One arginine, set in a helix of the Eubacteriales excisionase, met both chains of our starting antibody Fv at once. That excisionase was our target. Every structure here was predicted, and every verdict on binding was computed from those predicted interfaces, with nothing measured.

The target: MSSKVEKLDVPIWQRYTMTIDEAAAYFHIGRARLRALVSEDPYAPYILMVGNRVQIKRKLFEEYLDSANAV

The starting antibody: VH: QVQLVQSGAEVKKPGSSVKVSCKASGGSITNYDISWVRQAPGQGLEYLGWIYPASGTTKYNEKFKGRVTITADKSTSTAYMELSSLRSEDTAVYYCAREEDSVYPESYLDYWGQGTMVTVSS VL: DVVMTQSPLSLPVTLGQPASISCRSSQSLLESDGISDLYWFQQRPGQSPRRLIYKASNLDSGVPDRFSGSGSGTDFTLKISRVEAEDVGVYYCMQDISLLYTFGQGTKLEIK

Here is the predicted structure of the unmutated complex.
Amino acid sequence: MSSKVEKLDVPIWQRYTMTIDEAAAYFHIGRARLRALVSEDPYAPYILMVGNRVQIKRKLFEEYLDSANAV
Amino acid sequence: QVQLVQSGAEVKKPGSSVKVSCKASGGSITNYDISWVRQAPGQGLEYLGWIYPASGTTKYNEKFKGRVTITADKSTSTAYMELSSLRSEDTAVYYCAREEDSVYPESYLDYWGQGTMVTVSS
Amino acid sequence: DVVMTQSPLSLPVTLGQPASISCRSSQSLLESDGISDLYWFQQRPGQSPRRLIYKASNLDSGVPDRFSGSGSGTDFTLKISRVEAEDVGVYYCMQDISLLYTFGQGTKLEIK
Repeated sequence: MSSKVEKLDVPIWQRYTMTIDEAAAYFHIGRARLRALVSEDPYAPYILMVGNRVQIKRKLFEEYLDSANAV
Repeated sequence: QVQLVQSGAEVKKPGSSVKVSCKASGGSITNYDISWVRQAPGQGLEYLGWIYPASGTTKYNEKFKGRVTITADKSTSTAYMELSSLRSEDTAVYYCAREEDSVYPESYLDYWGQGTMVTVSS
Repeated sequence: DVVMTQSPLSLPVTLGQPASISCRSSQSLLESDGISDLYWFQQRPGQSPRRLIYKASNLDSGVPDRFSGSGSGTDFTLKISRVEAEDVGVYYCMQDISLLYTFGQGTKLEIK
């Protein structure tokens, strides 16, 4: 039997990147709105594309929200 | 209860356009992402794109980019899909489906319209 | 694009016997929390698609418990423990890691 590499257990609030679904849960912003934000500005600094997968850079999105009045 | 009711069947000639409507009842479409999917006779499901009506943001499958336009009218809770330059291979049942703007994963593509048959024949 | 490949494409099954449908993605669907972004849909003859399973293994409300989903990463399976007449239809897997969904080709389940 091959051994598995132990999964690193990083709490969501310490994650550097997260998926749209994880970001929806963490930021309490609906997934449809997050998908729209990514589509509206695919070059926004909080977006990371990993192949076809869209990811949100947690820290940068926190900073974006800190200055926003509405999303 | 949310229901998605689509417009009736259409028979079209090659080179024309079709616009299919999808009306949401029991709620506002601003809380929904409306997707469009088609199915040619005897074939599988093919994703066309989606609209987020609150912002008007759309995303299209590149296969259909340039021929498909998805719009929404929030005041009537209705989404539209228009396909231009119709060809015989566009003959299909066209479905709308919704996805709640939710933080919970069980809301994805959980309701579908009844489908609209579009027949393209000369 | 994320390509979804189903096997078999046609599945004749004897009433009361189990059925198994495979789905493979060209790219991992795994999230960092160990959950995969894989969905299963059923389309009965003449009907709109209906979601059966979300996030690879979670059964939708109102779906009979004879349906189950398993797998992770790139390889997934939908199982029906005892096929009933109402299970006739086409089954699709779907990925949800990109801004646009893609479906598998579909598996047509028939009672032989």

Numbering runs sequentially along each chain. I'll mark antibody residues as heavy or light, so unmarked residues belong to the target. Our arginine was R31, which formed salt bridges with heavy E99 and light D96. Heavy CDR-H2 lay along the helical stretch from A32 to E40, while the light chain reached N52 and R53.

## Mutant 1

We began with heavy W50E + light L30E. The tryptophan, in CDR-H2, had rested against R35, A36 and S39, and the leucine, in CDR-L1, had hydrogen-bonded to R53 through its backbone.

The pair ranked higher and became the best design so far. Heavy E50 formed a salt bridge with R35, and light E30 kept the backbone bond. Added negative charge plausibly suited these arginines, though neither swap was tested alone.

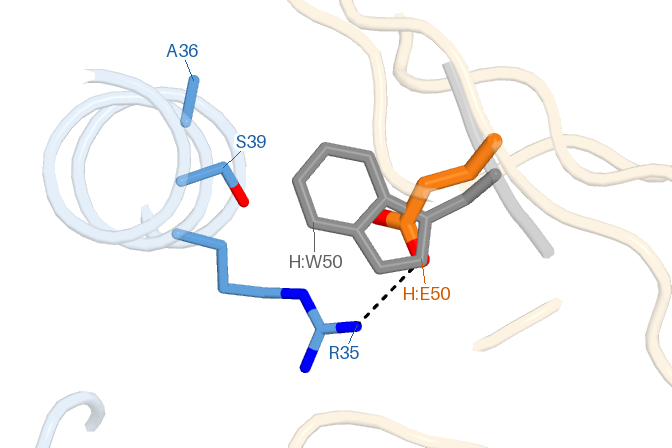
Heavy W50E beside R35, A36 and S39, with the old side chain gray, the new one orange and target residues blue. In every panel, a dashed line is a polar contact in that particular model; the text follows the consensus of the predictions, so the two can differ.

## Mutant 2

Next came heavy D33M + heavy T57Y. The CDR-H1 aspartate now only grazed A32, while the CDR-H2 threonine touched A36 and hydrogen-bonded to E40.

This mutant scored below the best design so far and was dropped. Methionine lay against A32 and R35, and tyrosine traded E40 for a bond to S39. Either the lost charge or the added bulk could have been responsible.

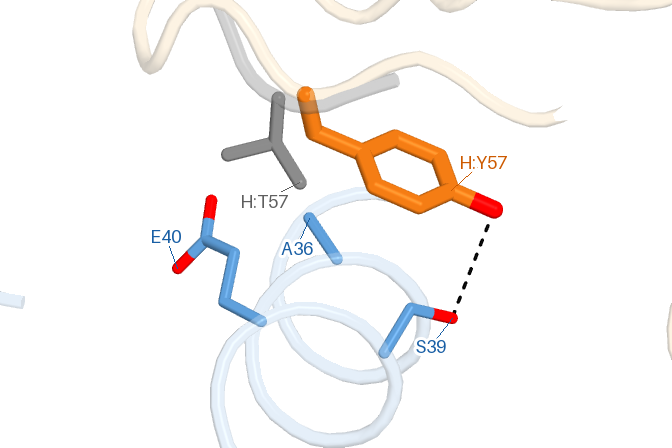
Heavy T57Y with A36, S39 and E40.

## Mutant 3

Heavy D33E + heavy E50W lengthened that aspartate near A32 and returned tryptophan in place of the glutamate paired with R35.

By the model, the result was more likely to bind, and both swaps were carried forward. Heavy E33 took over the salt bridge, while heavy W50 again covered R35, A36 and S39. The longer acid probably let R35 have a charged partner and an aromatic neighbour together.

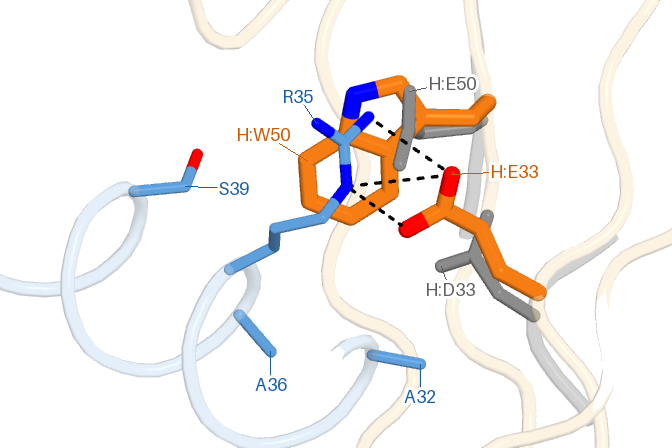
Heavy D33E + heavy E50W among A32, R35, A36 and S39.

## Mutant 4

Light L29F replaced a CDR-L1 leucine whose backbone bonded to R53.

The ranking hardly moved, so leucine stayed. Phenylalanine leaned on R53, and contacts around N52 were both gained and lost, perhaps cancelling out.

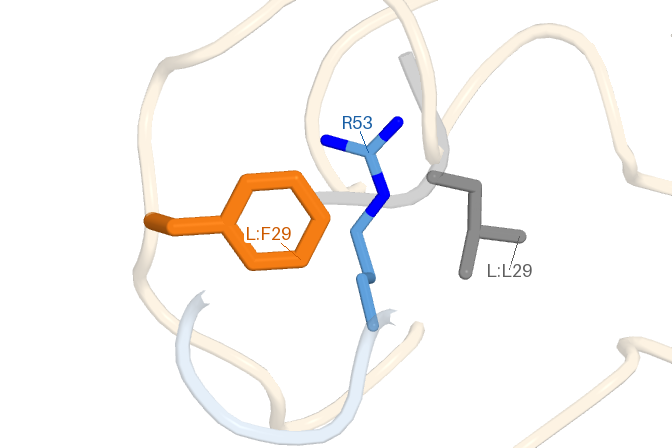
Light L29F near R53, with the old binder laid onto the new pose.

## Mutant 5

Heavy Y52N + heavy T58L altered CDR-H2, where the tyrosine spanned A32, R33 and A36 and the threonine just brushed S39.

This one ranked far lower. Asparagine bonded to the A32 backbone and touched A36 but left R33, and heavy S55 lost its bond to E40. Leucine remained peripheral. Losing the broad aromatic ring seems the likelier cause, although the swaps weren't separated.

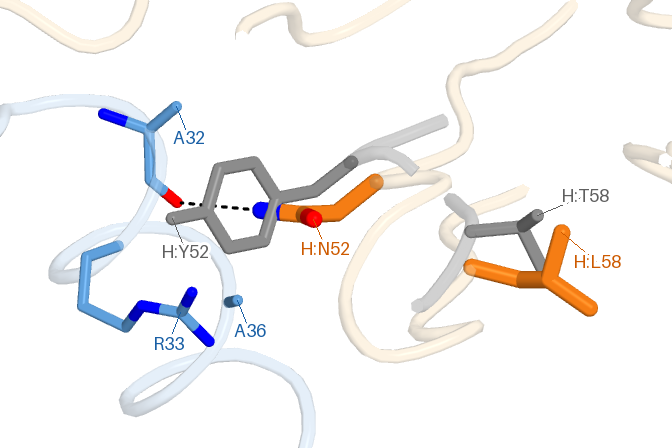
Heavy Y52N + heavy T58L with A32, R33 and A36.

## Mutant 6

In CDR-H3, heavy Y108I replaced a tyrosine that lay against R31 and hydrogen-bonded to both it and D21.

Isoleucine scored above tyrosine, giving a new best design so far. It kept the R31 packing without either bond, while light E31 gained a bond to T19 and light Y101 reached R35. A smaller side chain may have let its neighbours settle more closely.

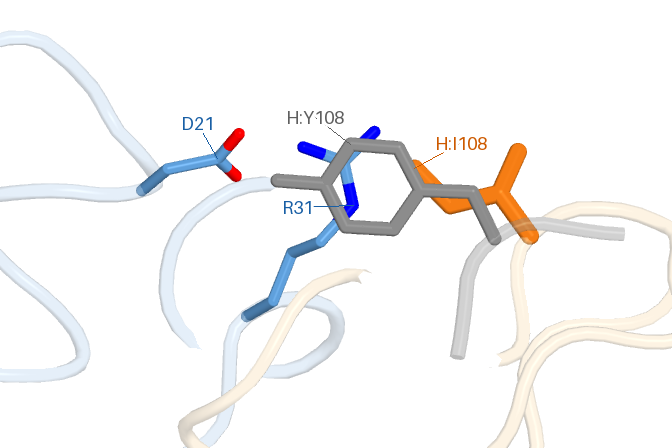
Heavy Y108I beside D21 and R31.

## Mutant 7

Heavy V103I + light L29Q changed a CDR-H3 valine touching A24, H28 and I29, plus the leucine whose backbone held R53.

They scored about level and were not kept. Isoleucine met the same three residues, and glutamine found no stable partner. New contacts, including a salt bridge from light D96 to R35, may have offset the losses.

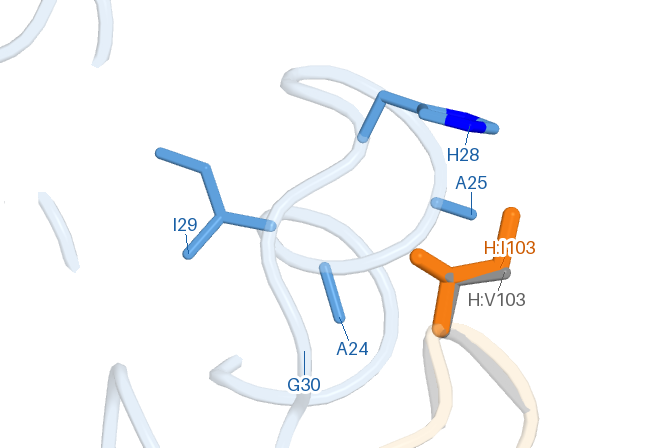
Heavy V103I among A24, A25, H28, I29 and G30.

## Mutant 8

Light S98G removed a CDR-L3 side chain that touched N52, at a position whose backbone bonded to R35.

Predicted binding was essentially unchanged, and serine stayed. Glycine lost the N52 contact but preserved the backbone bond, suggesting that the side chain contributed little.

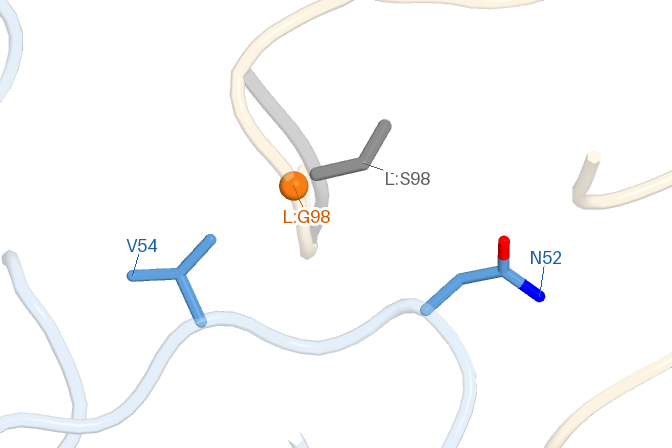
Light S98G near N52 and V54.

## Mutant 9

Then came heavy D101Q + light K55A. The CDR-H3 aspartate touched G30 and hydrogen-bonded to the backbone of R31, A32 and R33. The CDR-L2 lysine formed a salt bridge with D21.

The model judged this mutant far less likely to bind and could not place it reliably, leaving no new contacts to interpret. Aspartate suits the exposed backbone amides at the start of a helix, so losing that fit, the salt bridge or both probably mattered.

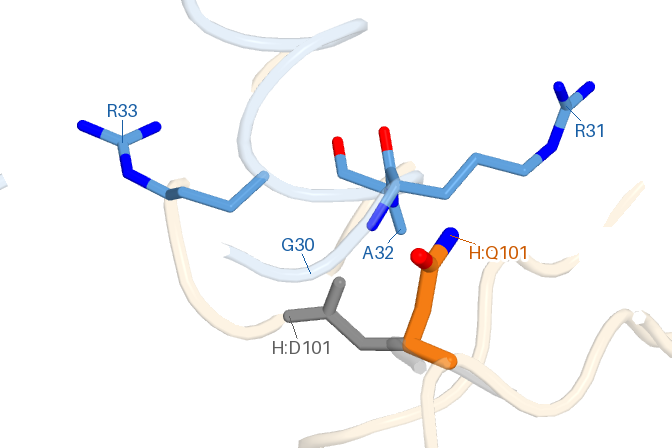
Heavy D101Q, laid onto the earlier design's pose, with G30, R31, A32 and R33.

## Mutant 10

Light L99W enlarged a CDR-L3 leucine nestled among R35, V38, S39 and V54.

Tryptophan ranked lower. It reached I20, but the position's backbone bond to R35 disappeared, and heavy W50 lost contact with R35 and A36. The large ring apparently disturbed the neighbouring packing.

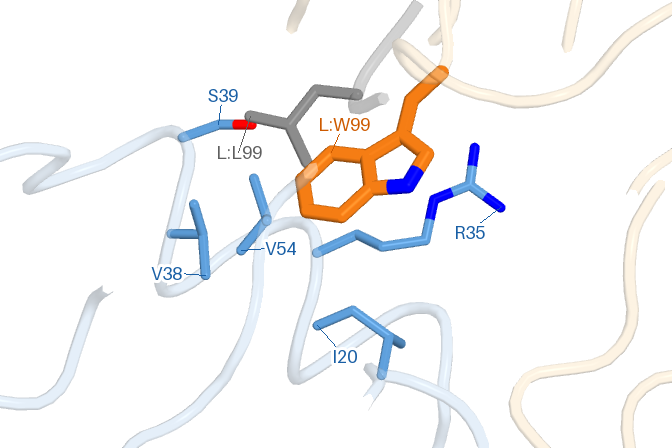
Light L99W among I20, R35, V38, S39 and V54.

## Mutant 11

Heavy S102A + light I97A trimmed both CDR3 loops. The serine shared a backbone-to-backbone bond with R31. The isoleucine shared one with V54 and also lay against R53.

The pair fell far below the best design so far. Heavy A102 kept its bond, whereas light A97 lost its own and merely skimmed N52 and R53. The heavy E99 salt bridge to R31 also vanished. Isoleucine may have braced the backbone pairing, though serine could also have shaped its own loop.

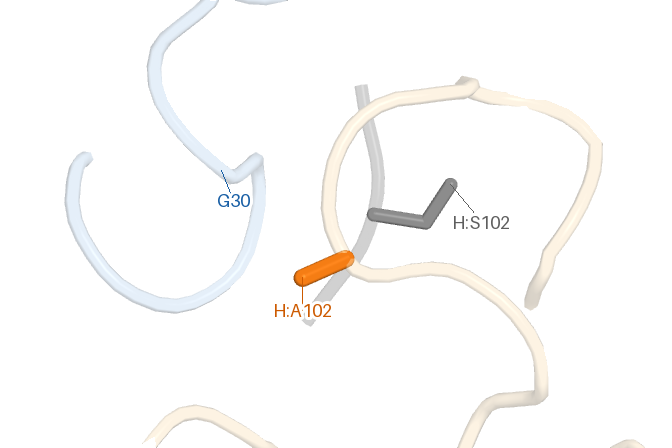
Heavy S102A beside G30.

## Mutant 12

In light E31D + light S98L, the outgoing CDR-L1 glutamate bonded to T19 near the acidic D21 and E22, and the serine touched N52 and R35.

This was roughly a tie, and neither swap was retained. Aspartate formed a salt bridge with R53, and leucine met N52 and R53. Lost hydrogen bonds to T19 and R35 may have balanced those gains.

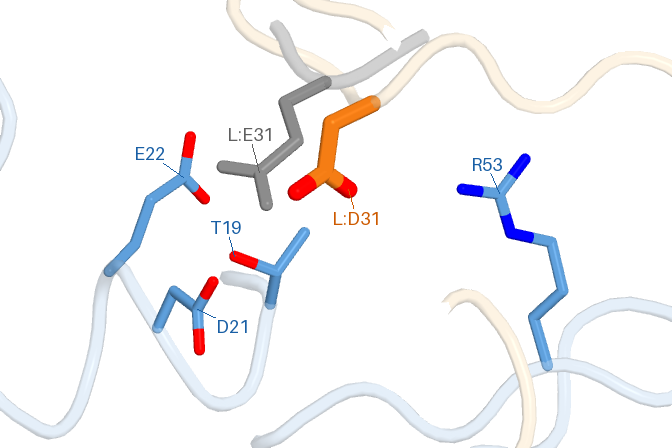
Light E31D with T19, D21, E22 and R53.

## Mutant 13

Light L99A shortened the leucine lying among R35, V38, S39 and V54.

Alanine ranked about the same, so leucine remained. The side-chain packing went, but the backbone bond to R35 survived. Set beside the tryptophan result, this suggests that the position tolerated empty space better than extra bulk.

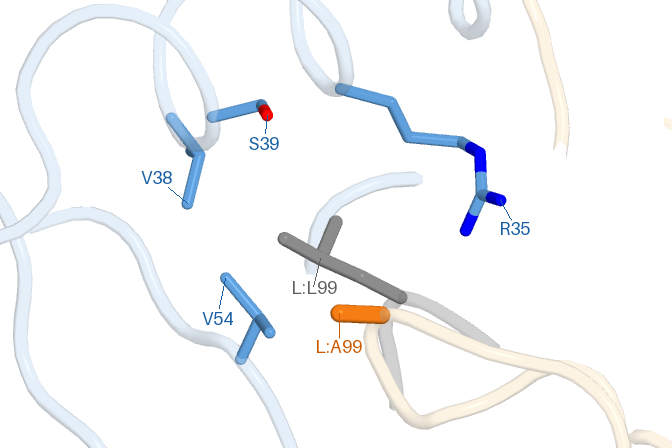
Light L99A among R35, V38, S39 and V54.

## Mutant 14

Heavy S55T added a methyl group to a CDR-H2 serine hydrogen-bonded to E40.

The model saw little difference, and serine stayed. Threonine made only glancing contact with R33, A36 and E40, so the bond appeared dispensable.

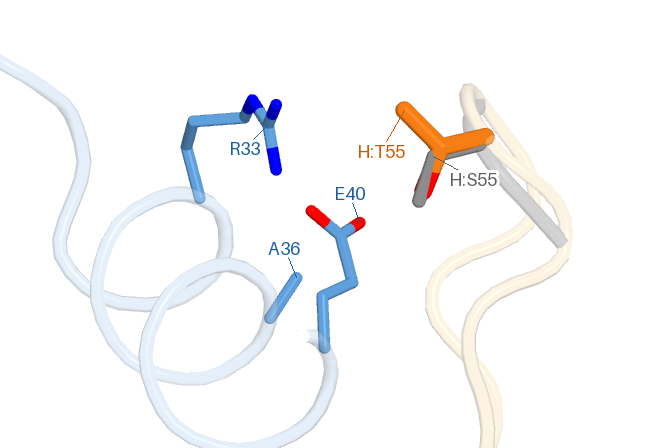
Heavy S55T near R33, A36 and E40.

## Mutant 15

Heavy T57V took the hydroxyl from the threonine that touched A36 and bonded to E40.

It scored on a par with the best design so far, which stood. Valine, similar in shape, still touched both residues, although neither it nor heavy S55 bonded to E40. Shape probably counted for more than polarity here.

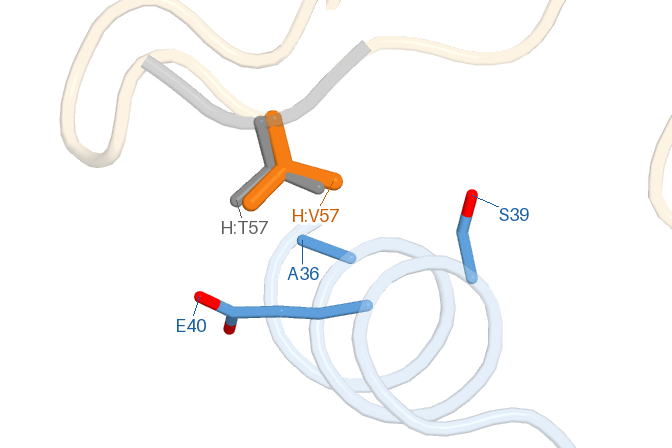
Heavy T57V with A36, S39 and E40.

## Mutant 16

Heavy V103I + light S32N revisited the valine against A24, H28 and I29, along with a CDR-L1 serine bonded to R15 and E22.

The ranking held steady, and neither swap went forward. Isoleucine kept the same partners, while asparagine bonded only to E22. Both changes were seemingly mild enough to be absorbed.

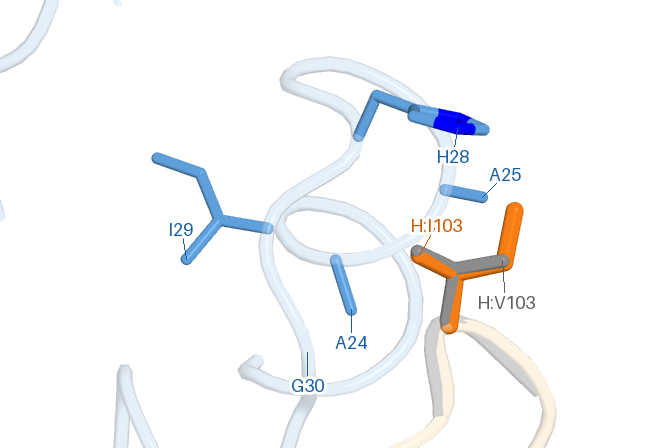
Heavy V103I beside A24, A25, H28, I29 and G30.

## Mutant 17

Heavy T57R + light S32D put charges in place of the threonine against A36 and E40 and the serine bonded to R15 and E22.

Binding became less likely, by the model. Aspartate formed a salt bridge with R15, but arginine touched A36 and E40 without forming one. Its bulk, or an acid placed near E22, may explain the drop.

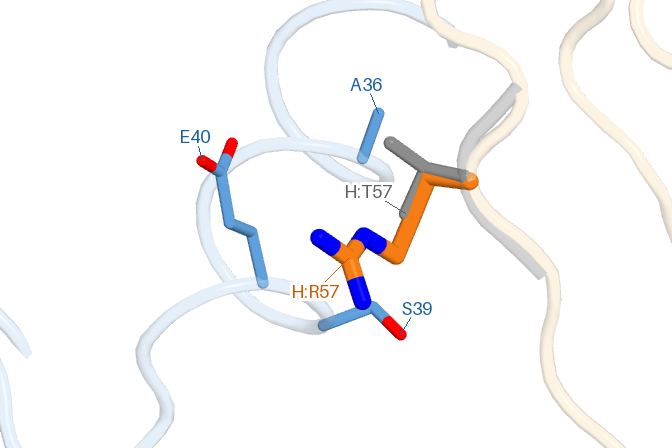
Heavy T57R with A36, S39 and E40.

## The design and the site

The best design overall was mutant 6, which differed from the start by heavy D33E + heavy Y108I + light L30E. It ranked far higher than the starting antibody, and its interface was predicted with confidence.

Its sequence: VH: QVQLVQSGAEVKKPGSSVKVSCKASGGSITNYEISWVRQAPGQGLEYLGWIYPASGTTKYNEKFKGRVTITADKSTSTAYMELSSLRSEDTAVYYCAREEDSVYPESILDYWGQGTMVTVSS VL: DVVMTQSPLSLPVTLGQPASISCRSSQSLEESDGISDLYWFQQRPGQSPRRLIYKASNLDSGVPDRFSGSGSGTDFTLKISRVEAEDVGVYYCMQDISLLYTFGQGTKLEIK

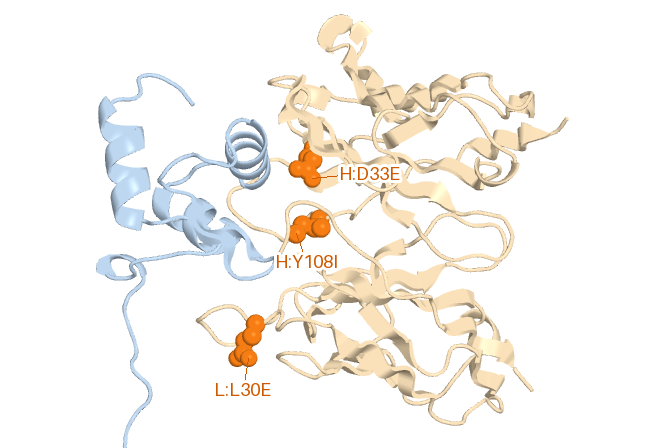
The whole final complex, with the target pale blue, the binder pale orange and side chains that differ from the start as orange spheres.

So what does this target want? The predictions favored surrounding its helical arginines with both charge and packing. For R35, that meant glutamate at heavy 33 with tryptophan at heavy 50. For R31, it meant the acids heavy E99 and light D96, with isoleucine preferred over tyrosine at heavy 108.

They also favored keeping aromatic heavy Y52 against the helix, short acidic heavy D101 on the target backbone, positive light K55 opposite D21, and hydrophobic light I97 against R53. That evidence came from paired swaps, so individual shares remain uncertain, and heavy T58 and heavy S102 may matter too.

There was more freedom at light 29, light 98 and heavy 103, and in the hydrogen bonds to E40. The predictions argued against tryptophan at light 99 and, less directly, against large side chains at heavy 57, where compact threonine or valine fitted about equally well.